Substitutions in a minibinder against a cupin

The target was a cupin from the Rhizobium/Agrobacterium group.

Target sequence: MSLLRISTIVALCVAAQLAHPFAASGGELEDVVTVFEHELPNSPGKKLVALVVNYGPGGKSDAHTHAKSAFVYARVLSGSIRSKVNDEDEKVYKVGEQFFELPGSKHEVSENASSTEPASLLAVFIVETGDEPLTSAEK

Starting binder sequence: QNNGYASDEDIKKMREKFEKNPDDALIILMLLAFLGPNGKLTKEDAEALKEAAKGLDPEVAEFLIALIELDYQ

Backbone model:
């Protein structure tokens, strides 16, 4: 395992956390930071977008959907994340654990599983370039 | 049954897509996502995905290779 590559991803997570606004931004104690975005020349009409979602203790996202074309890969960077996609049972994911969302999925629950410690999630989207917004709040 | 987990059939189909078009970031990411949660990401798979990622734009390749290495020893 390359120590340099781990340090690069850790640096992106730290930078995203330093850009974290005060606790009331987004949902309850949620902040979302774009850490990488690039067109995909080998797949014309598509782009890759990586987001870090930071949660304070007890923080959560509102229920949301993603762009219809979006494939989402998600990985817990720190803490623990409770997540429910579509009609699936919700599950608590720990650091290094991952899940994915097929195009057209609804992300019913996404939240920090802890009331005392922060958590963060890396979400990597591949989506058609004109398919915006990447996420839409439900109500 | 395959809510965040890929079946063996899904993985087989995705491997076939990867063989036909290895220079596709979506195919690379989907195969990584299908193999990771199932504990089926082998060293051989990780090396193949990283080699395919090198065929992409340099910045995208660097990001995807780093991502693949998080799941692999």
């Amino acid at each position: 395992m390359s120590l340099l590559r781990i340090s690069t991803i850790v640096a992106l997570c730290v930078a995203a956390q330093l850009a974290h606004p005060f606790a009331a931004s987004g949902g309850e104690l949620e902040d979302v930071v774009t850490v990488f975005e690039h067109e995909l020349p080998n797949s014309p009409g598509k782009k890759l977008v990586a987001l870090v979602v930071n949660y304070g203790p007890g923080g959560k996202s509102d229920a949301h959907t993603h762009a219809k074309s979006a494939f989402v890969y998600a990985r817990v960077l720190s803490g623990s994340i409770r997540s429910k996609v579509n009609d699936e049972d919700e599950k608590v994911y720990k650091v290094g654990e991952q899940f994915f969302e097929l195009p057209g999925s609804k992300h019913e629950v996404s939240e920090n599983a802890s009331s005392t410690e922060p958590a963060s999630l890396l979400a990597v989207f591949i989506v058609e370039t004109g398919d915006e917004p990447l996420t839409s709040a439900e109500k | 049954q395959n809510n965040g987990y890929a079946s063996d059939e899904d993985i087989k189909k995705m491997r076939e897509k990867f063989e036909k078009n290895p220079d596709d970031a979506l195919i690379i990411l989907m195969l990584l996502a299908f193999l990771g949660p199932n504990g089926k990401l082998t060293k051989e798979d990780a090396e193949a995905l990283k080699e395919a990622a090198k065929g992409l734009d340099p910045e995208v390749a660097e990001f995807l290779i780093a991502l693949i290495e998080l799941d692999y020893q």

All structures and outcomes described here came from computational prediction, and none was confirmed by experiment.

1. The first candidate gave the binder tyrosine in place of Asn3 and aspartate in place of Glu69. Predicted binding was essentially unchanged. Tyr3 rested against target Glu88, which the asparagine had only grazed, while the shorter Asp69 lost the salt bridge to target Arg5. The effects may have been small or may have cancelled, and the starting design remained the baseline.

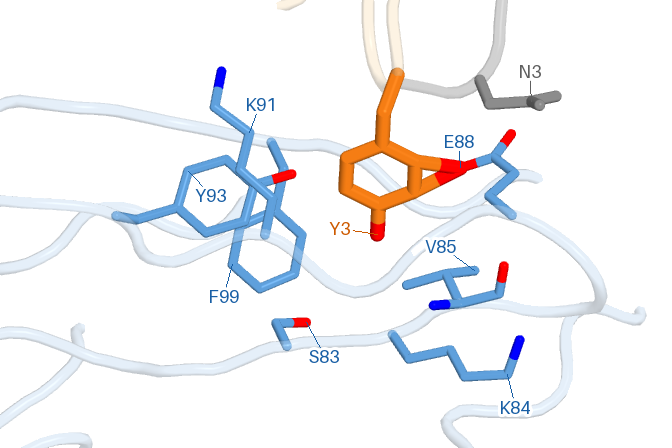
Tyrosine in place of Asn3 near target Val85, Glu88 and Lys91, with the old binder overlaid on the new pose (old side chain gray, new orange, target residues blue). Dashes in these pictures mark polar contacts in a single prediction; only those that persist from model to model count as bonds in the text.

2. Isoleucine in place of Ala25, leucine in place of Gly36 and isoleucine in place of Tyr72 together brought a large predicted loss. Ile25 reached target Ile126 as well as Leu40, and Leu36 lay against target Gln98, while position 72 stayed clear of the interface. However, the binder shifted, separating its Leu29 from target Val124. The added bulk may have kept the second helix from seating properly.

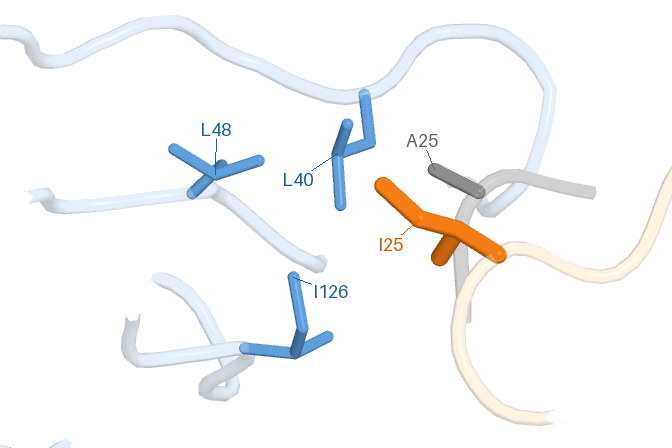
Isoleucine in place of Ala25, with target Leu40, Leu48 and Ile126.

3. With tyrosine in place of Asp24 and alanine in place of Leu67, the candidate was far inferior by the score. It could not be placed reliably on the target. Asp24 had brushed target Ser43, and Leu67 had lain against target Tyr73. Shortening the leucine could have left a hydrophobic gap, although the tyrosine might equally have been responsible.

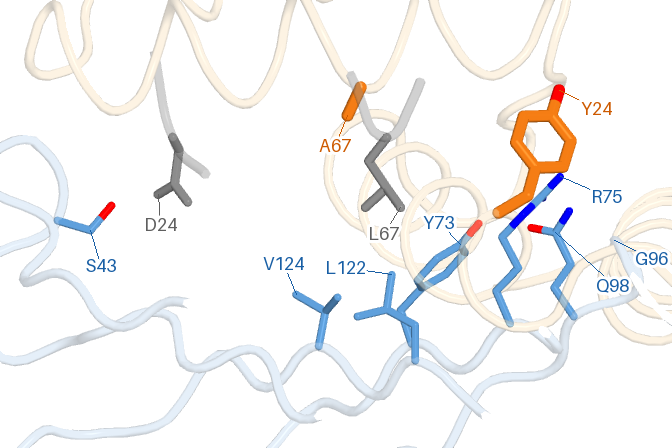
Alanine in place of Leu67 and tyrosine in place of Asp24, overlaid on the baseline pose near target Tyr73 and Ser43.

4. Phenylalanine in place of Ala66, with aspartate in place of Glu69, was computed to be highly unfavorable. Ala66 had fitted against target Ile9, whereas the ring met target Val10 in a displaced pose, and Asp69 again lost hold of target Arg5. Since Asp69 had been tolerated in the first candidate, the bulky ring was the likelier cause.

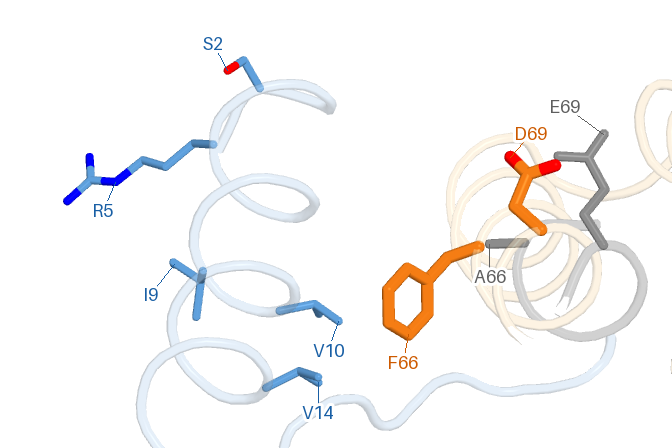
Phenylalanine in place of Ala66 and aspartate in place of Glu69, with target Arg5, Ile9 and Val10.

5. Asparagine in place of Asp24 and tryptophan in place of Met30 reduced predicted binding. Asn24 formed a hydrogen bond to target Ser43, and Trp30 kept the methionine's contact with target Phe71. Elsewhere, binder Leu64 left target Leu48 and the Glu69 salt bridge broke, suggesting that an acceptable local fit came at a wider cost.

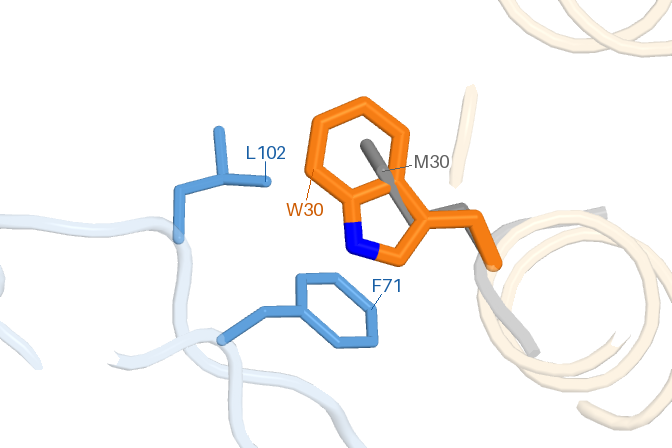
Tryptophan in place of Met30, with target Phe71 and Leu102.

6. A candidate with alanine in place of Leu56, methionine in place of Leu64 and proline in place of Ala66 was expected to be a weaker binder. Contacts with target Asn42, Leu48 and Ile9, respectively, faded or vanished. Proline lacks the amide hydrogen needed within a helix, so it may also have distorted the fourth helix.

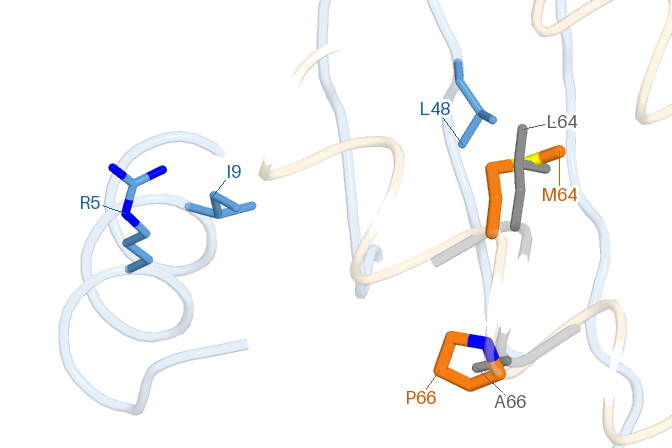
Proline in place of Ala66 and methionine in place of Leu64, with target Arg5, Ile9 and Leu48.

7. Leucine in place of Gly4, tryptophan in place of Asp24 and tryptophan in place of Gln73 greatly reduced predicted binding. No dependable arrangement of the complex emerged. Gly4 had only skimmed target Glu88 and Phe100, Asp24 had skimmed target Ser43, and Gln73 had no lasting partner, so the old contacts did not explain the loss.

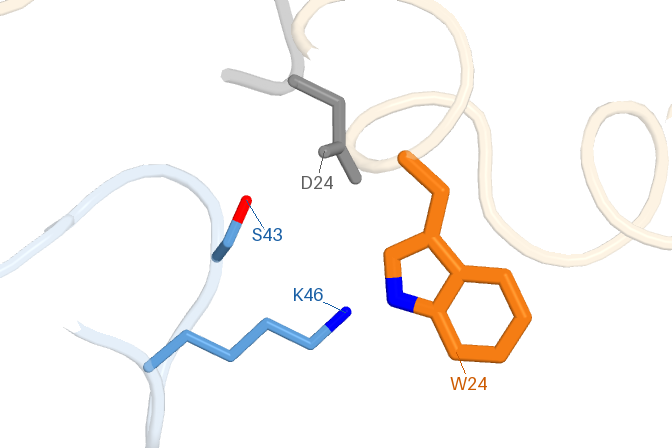
Tryptophan in place of Asp24, overlaid on the baseline pose near target Ser43 and Lys46.

8. Alanine in place of Gly55 and tryptophan in place of Glu59 were about neutral by the score. Trp59 lay against target Phe36 and His38, as the glutamate had. The backbone hydrogen bond from position 55 to target Asn42 disappeared, as did the Glu69 salt bridge, while binder Asn3 gained hydrogen bonds to target Glu88 and Leu102. The baseline was kept.

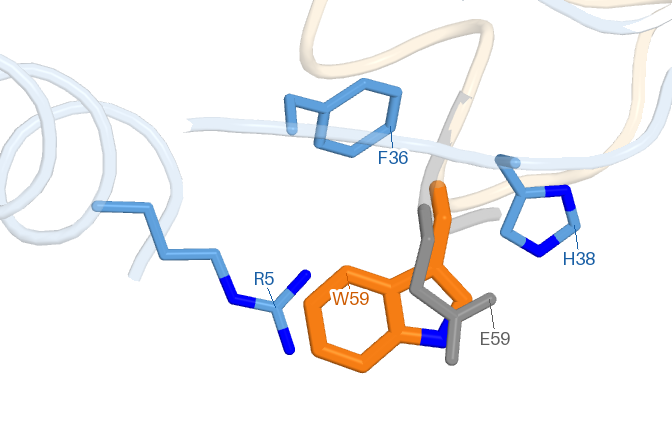
Tryptophan in place of Glu59, with target Phe36 and His38.

9. Phenylalanine in place of Ala6, proline in place of Ala25 and glutamine in place of Glu59 produced a predicted loss. Phe6 settled against target Phe100, Pro25 added target Ile126, and Gln59 kept the glutamate's partners. However, binder Leu26 lost target Ile126 and binder Ala33 lost target Phe71. As with isoleucine, a larger residue at 25 may have unsettled the second helix.

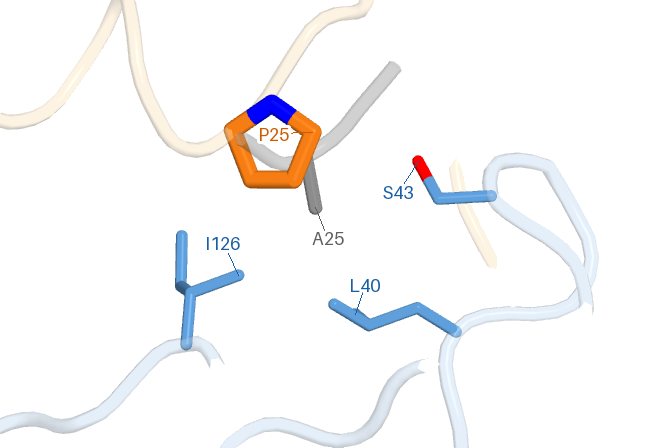
Proline in place of Ala25, with target Leu40, Ser43 and Ile126.

10. Glycine in place of Glu59, with valine in place of Ala66, was expected to give a much weaker binder. The pose became too uncertain to show whether the old contacts with target Phe36, His38 and Ile9 survived. Glycine and valine both favor a helix less than the residues they replaced, so together they may have destabilized the fourth helix.

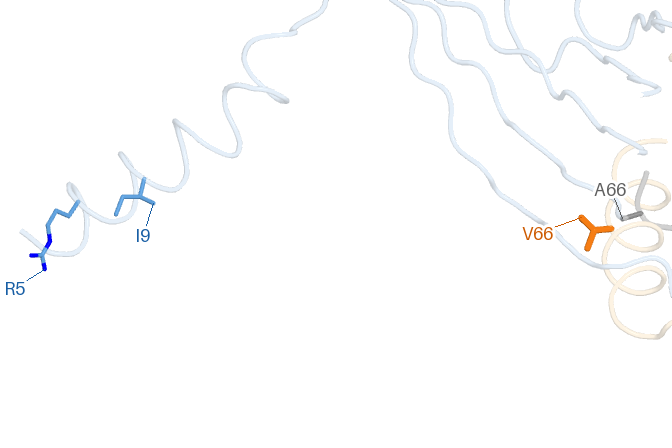
Valine in place of Ala66, with target Arg5 and Ile9.

11. Tryptophan in place of Ile65 and lysine in place of Glu69 were computed to be very unfavorable. The binder found no well-defined position. Ile65 had lightly touched target Arg5, and Glu69 had paired with its charge. Earlier candidates had tolerated losing that salt bridge, so repulsion between lysine and arginine, or crowding by tryptophan, seemed more plausible.

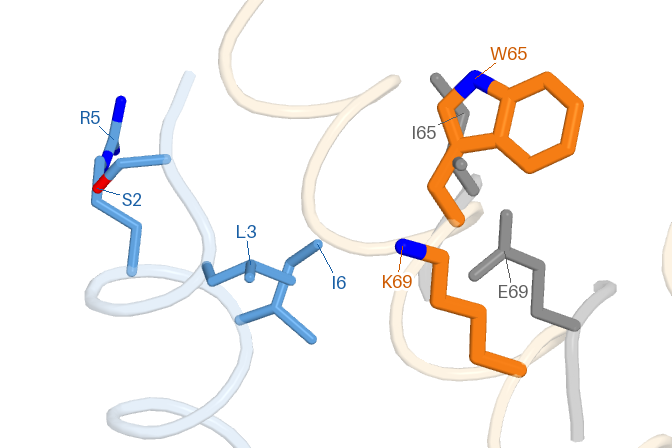
Lysine in place of Glu69 and tryptophan in place of Ile65, with target Ser2, Arg5 and Ile6.

12. For isoleucine in place of Leu56 and phenylalanine in place of Leu67, the predicted loss was large. No trustworthy pose was obtained. The leucines had rested on target Asn42 and Tyr73, respectively. Both replacements were hydrophobic, which suggested that shape mattered at one or both sites.

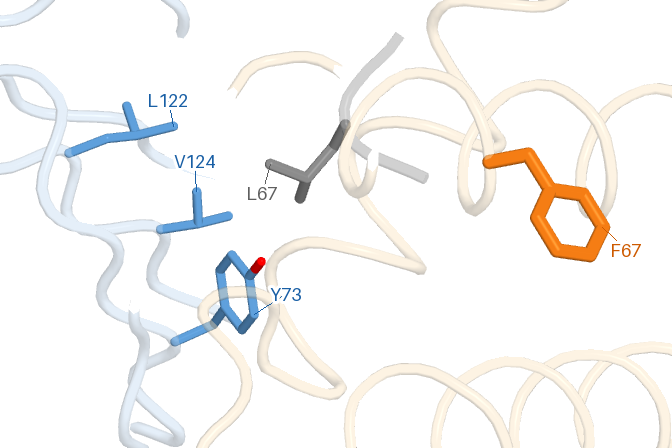
Phenylalanine in place of Leu67, overlaid on the baseline pose near target Tyr73, Leu122 and Val124.

13. Alanine in place of Gly36 and valine in place of Asp71 improved predicted binding. Ala36 only grazed target Gln98, as glycine had. Val71 gave up a salt bridge to target Arg75 and a hydrogen bond to target Gln98, making only light contact there and with Tyr73, while binder Asn3 gained a backbone hydrogen bond to target Phe100. Alanine may have steadied the helix, or valine may have avoided the cost of stripping water from a charge. Both substitutions entered the new baseline.

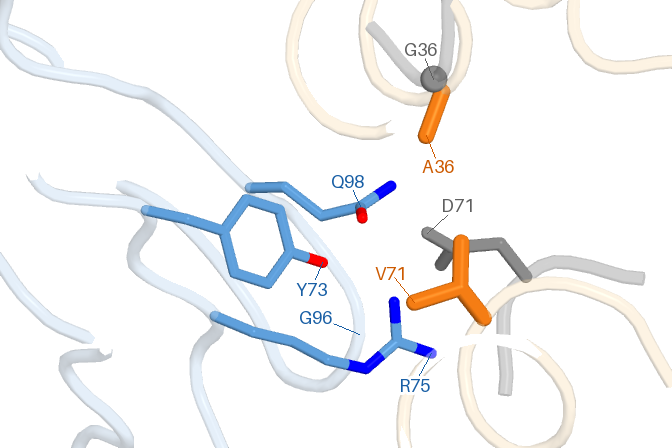
Valine in place of Asp71 and alanine in place of Gly36, with target Tyr73, Arg75 and Gln98.

14. Asparagine in place of Asp23, serine in place of Pro37 and serine in place of Glu59 gave a predicted gain. Asn23 lost the backbone hydrogen bond to target Asn42, Ser59 eased away from target His38, and Ser37 lay against target Phe100, whereas proline had met Gln98. Binder Ala36 and Val71 closed onto target Gln98 and Tyr73, respectively, and the Glu69 salt bridge returned. Removing proline may have let the helix end settle, though no substitution was tested alone. All three were carried into the baseline.

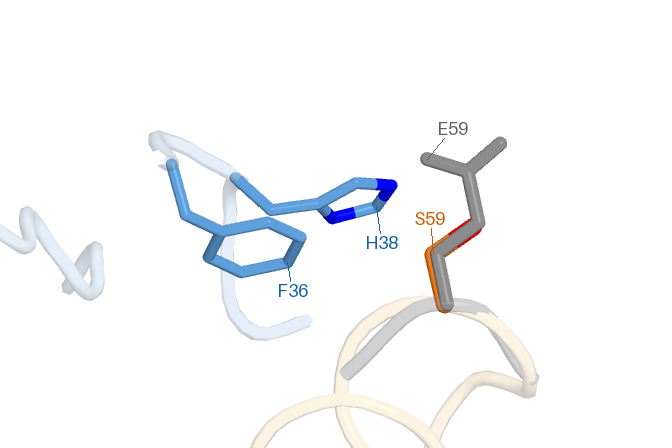
Serine in place of Glu59, with target Phe36 and His38.

15. Aspartate in place of Glu47, lysine in place of Ser59 and threonine in place of Ala66 left predicted binding about the same. Position 47 stayed away from the target, Lys59 lay along target Phe36 and His38, and Thr66 kept target Ile9 but not Arg5. The loss of binder Asp57's hydrogen bond to target His38 and of the Glu69 salt bridge may have offset the added packing. The baseline stood.

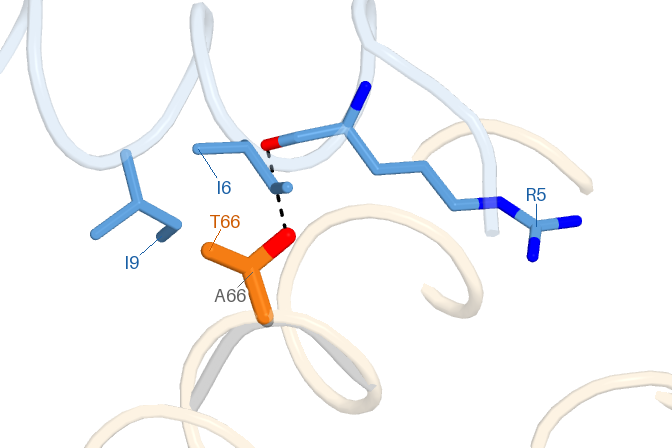
Threonine in place of Ala66, with target Arg5, Ile6 and Ile9.

16. With histidine in place of Tyr5, threonine in place of Ala66 and glutamate in place of Leu70, there was no clear predicted gain or loss. His5 stayed peripheral near target Phe100, and Thr66 merely brushed target Arg5. Glu70 made a backbone hydrogen bond to target Arg75, which leucine had only grazed, but no salt bridge. These exchanges apparently balanced, and none was retained.

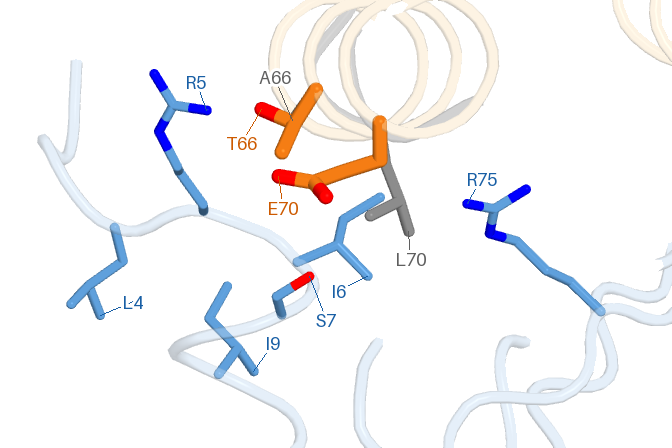
Glutamate in place of Leu70 and threonine in place of Ala66, with target Arg5, Ile9 and Arg75.

17. Glutamine in place of Asp24, isoleucine in place of Leu29 and leucine in place of Ala33 made the candidate markedly inferior by the score. Its placement was unreliable. Asp24 had hydrogen-bonded to target Ser43, while Leu29 and Ala33 had both fitted against target Phe71 and Tyr73. Altered branching or added bulk may have spoiled a close fit on these rings.

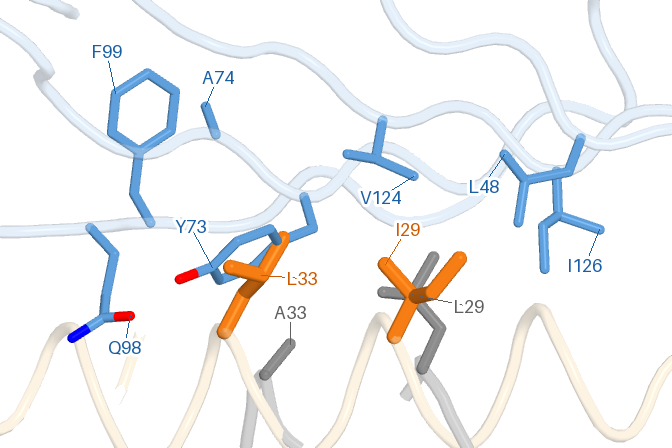
Leucine in place of Ala33 and isoleucine in place of Leu29, overlaid on the baseline pose near target Tyr73, Val124 and Ile126.

18. Tyrosine in place of Phe63, with phenylalanine in place of Leu64, was computed to be unfavorable. Tyr63 kept target Ile9, Phe36 and Leu48 but lost Ala50 and Val124, while Phe64 stayed on target Leu48. Binder Leu29 also lost target Val124. The hydroxyl may have suited this nonpolar hollow poorly, and new backbone hydrogen bonds to target Asn42 and Ser43 did not compensate.

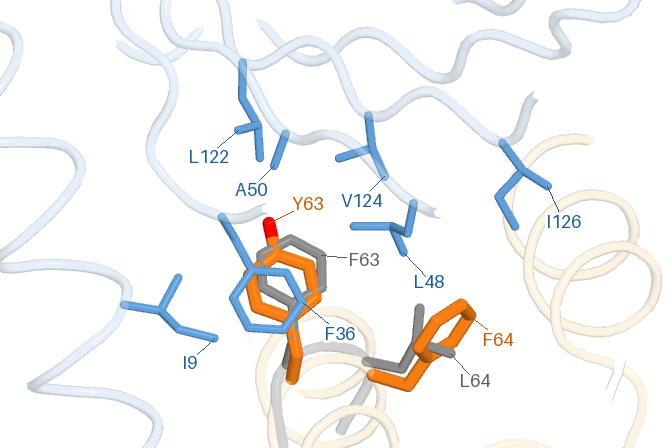
Tyrosine in place of Phe63 and phenylalanine in place of Leu64, with target Phe36, Leu48, Ala50 and Val124.

19. Phenylalanine in place of Leu56, leucine in place of Val60 and leucine in place of Phe63 led to a severe predicted loss. No credible pose remained. Leu56 had met target Asn42, Val60 had met target His38 and Leu40, and Phe63 had filled the neighboring hollow. Leucine may have underfilled that space, or the larger residues may have crowded its rim.

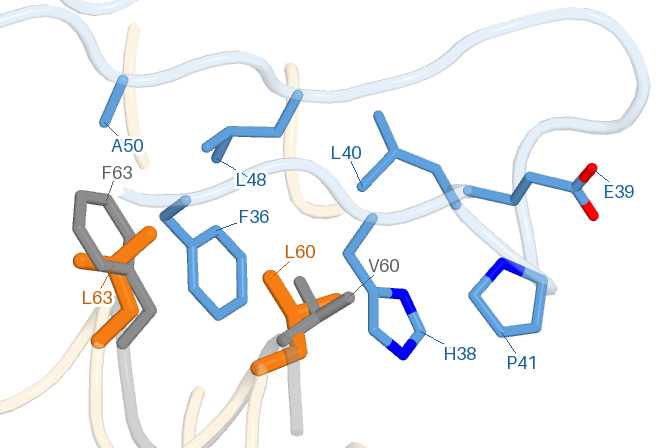
Leucine in place of Phe63 and of Val60, with target Phe36, His38, Leu40 and Leu48.

The best design was candidate 14, which carried Asn23, Ala36, Ser37, Ser59 and Val71. It was far superior to the starting design by the score, and its interface was predicted with confidence.

Final binder sequence: QNNGYASDEDIKKMREKFEKNPNDALIILMLLAFLASNGKLTKEDAEALKEAAKGLDPSVAEFLIALIELVYQ

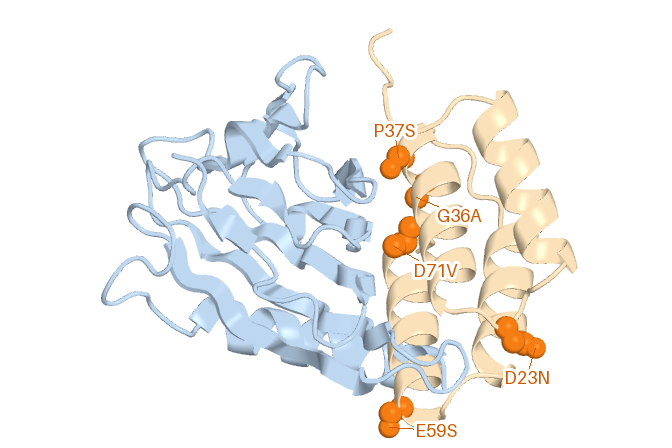
The final complex, with the target pale blue, the binder pale orange and side chains differing from the start as orange spheres.

The predictions favored a closely fitted hydrophobic face built from the binder's second and fourth helices. Leu26, Leu29, Met30, Ala33 and Phe34 covered the patch formed by target Phe71, Tyr73, Phe100, Val124 and Ile126. Phe63 supplied a nonpolar ring among target Ile9, Phe36, Leu48, Ala50 and Val124, flanked by the aliphatic Val60 and Leu64. Small side chains were preferred at binder positions 25, 33, 36 and 66, with threonine tolerated at 66.

At the rim, the favored design paired Asp24, Asp57 and Glu69 with target Ser43, His38 and Arg5, respectively, and placed Ser37 against target Phe100 and Val71 against target Tyr73 and Arg75. Position 59 accepted varied side chains, and individual salt bridges appeared dispensable. Because substitutions always came in groups, the cautions remained inferences. The predictions argued against bulk at the small positions, reshaping Leu29, Leu56, Phe63 or Leu67, proline or glycine within the fourth helix, and a positive charge facing target Arg5.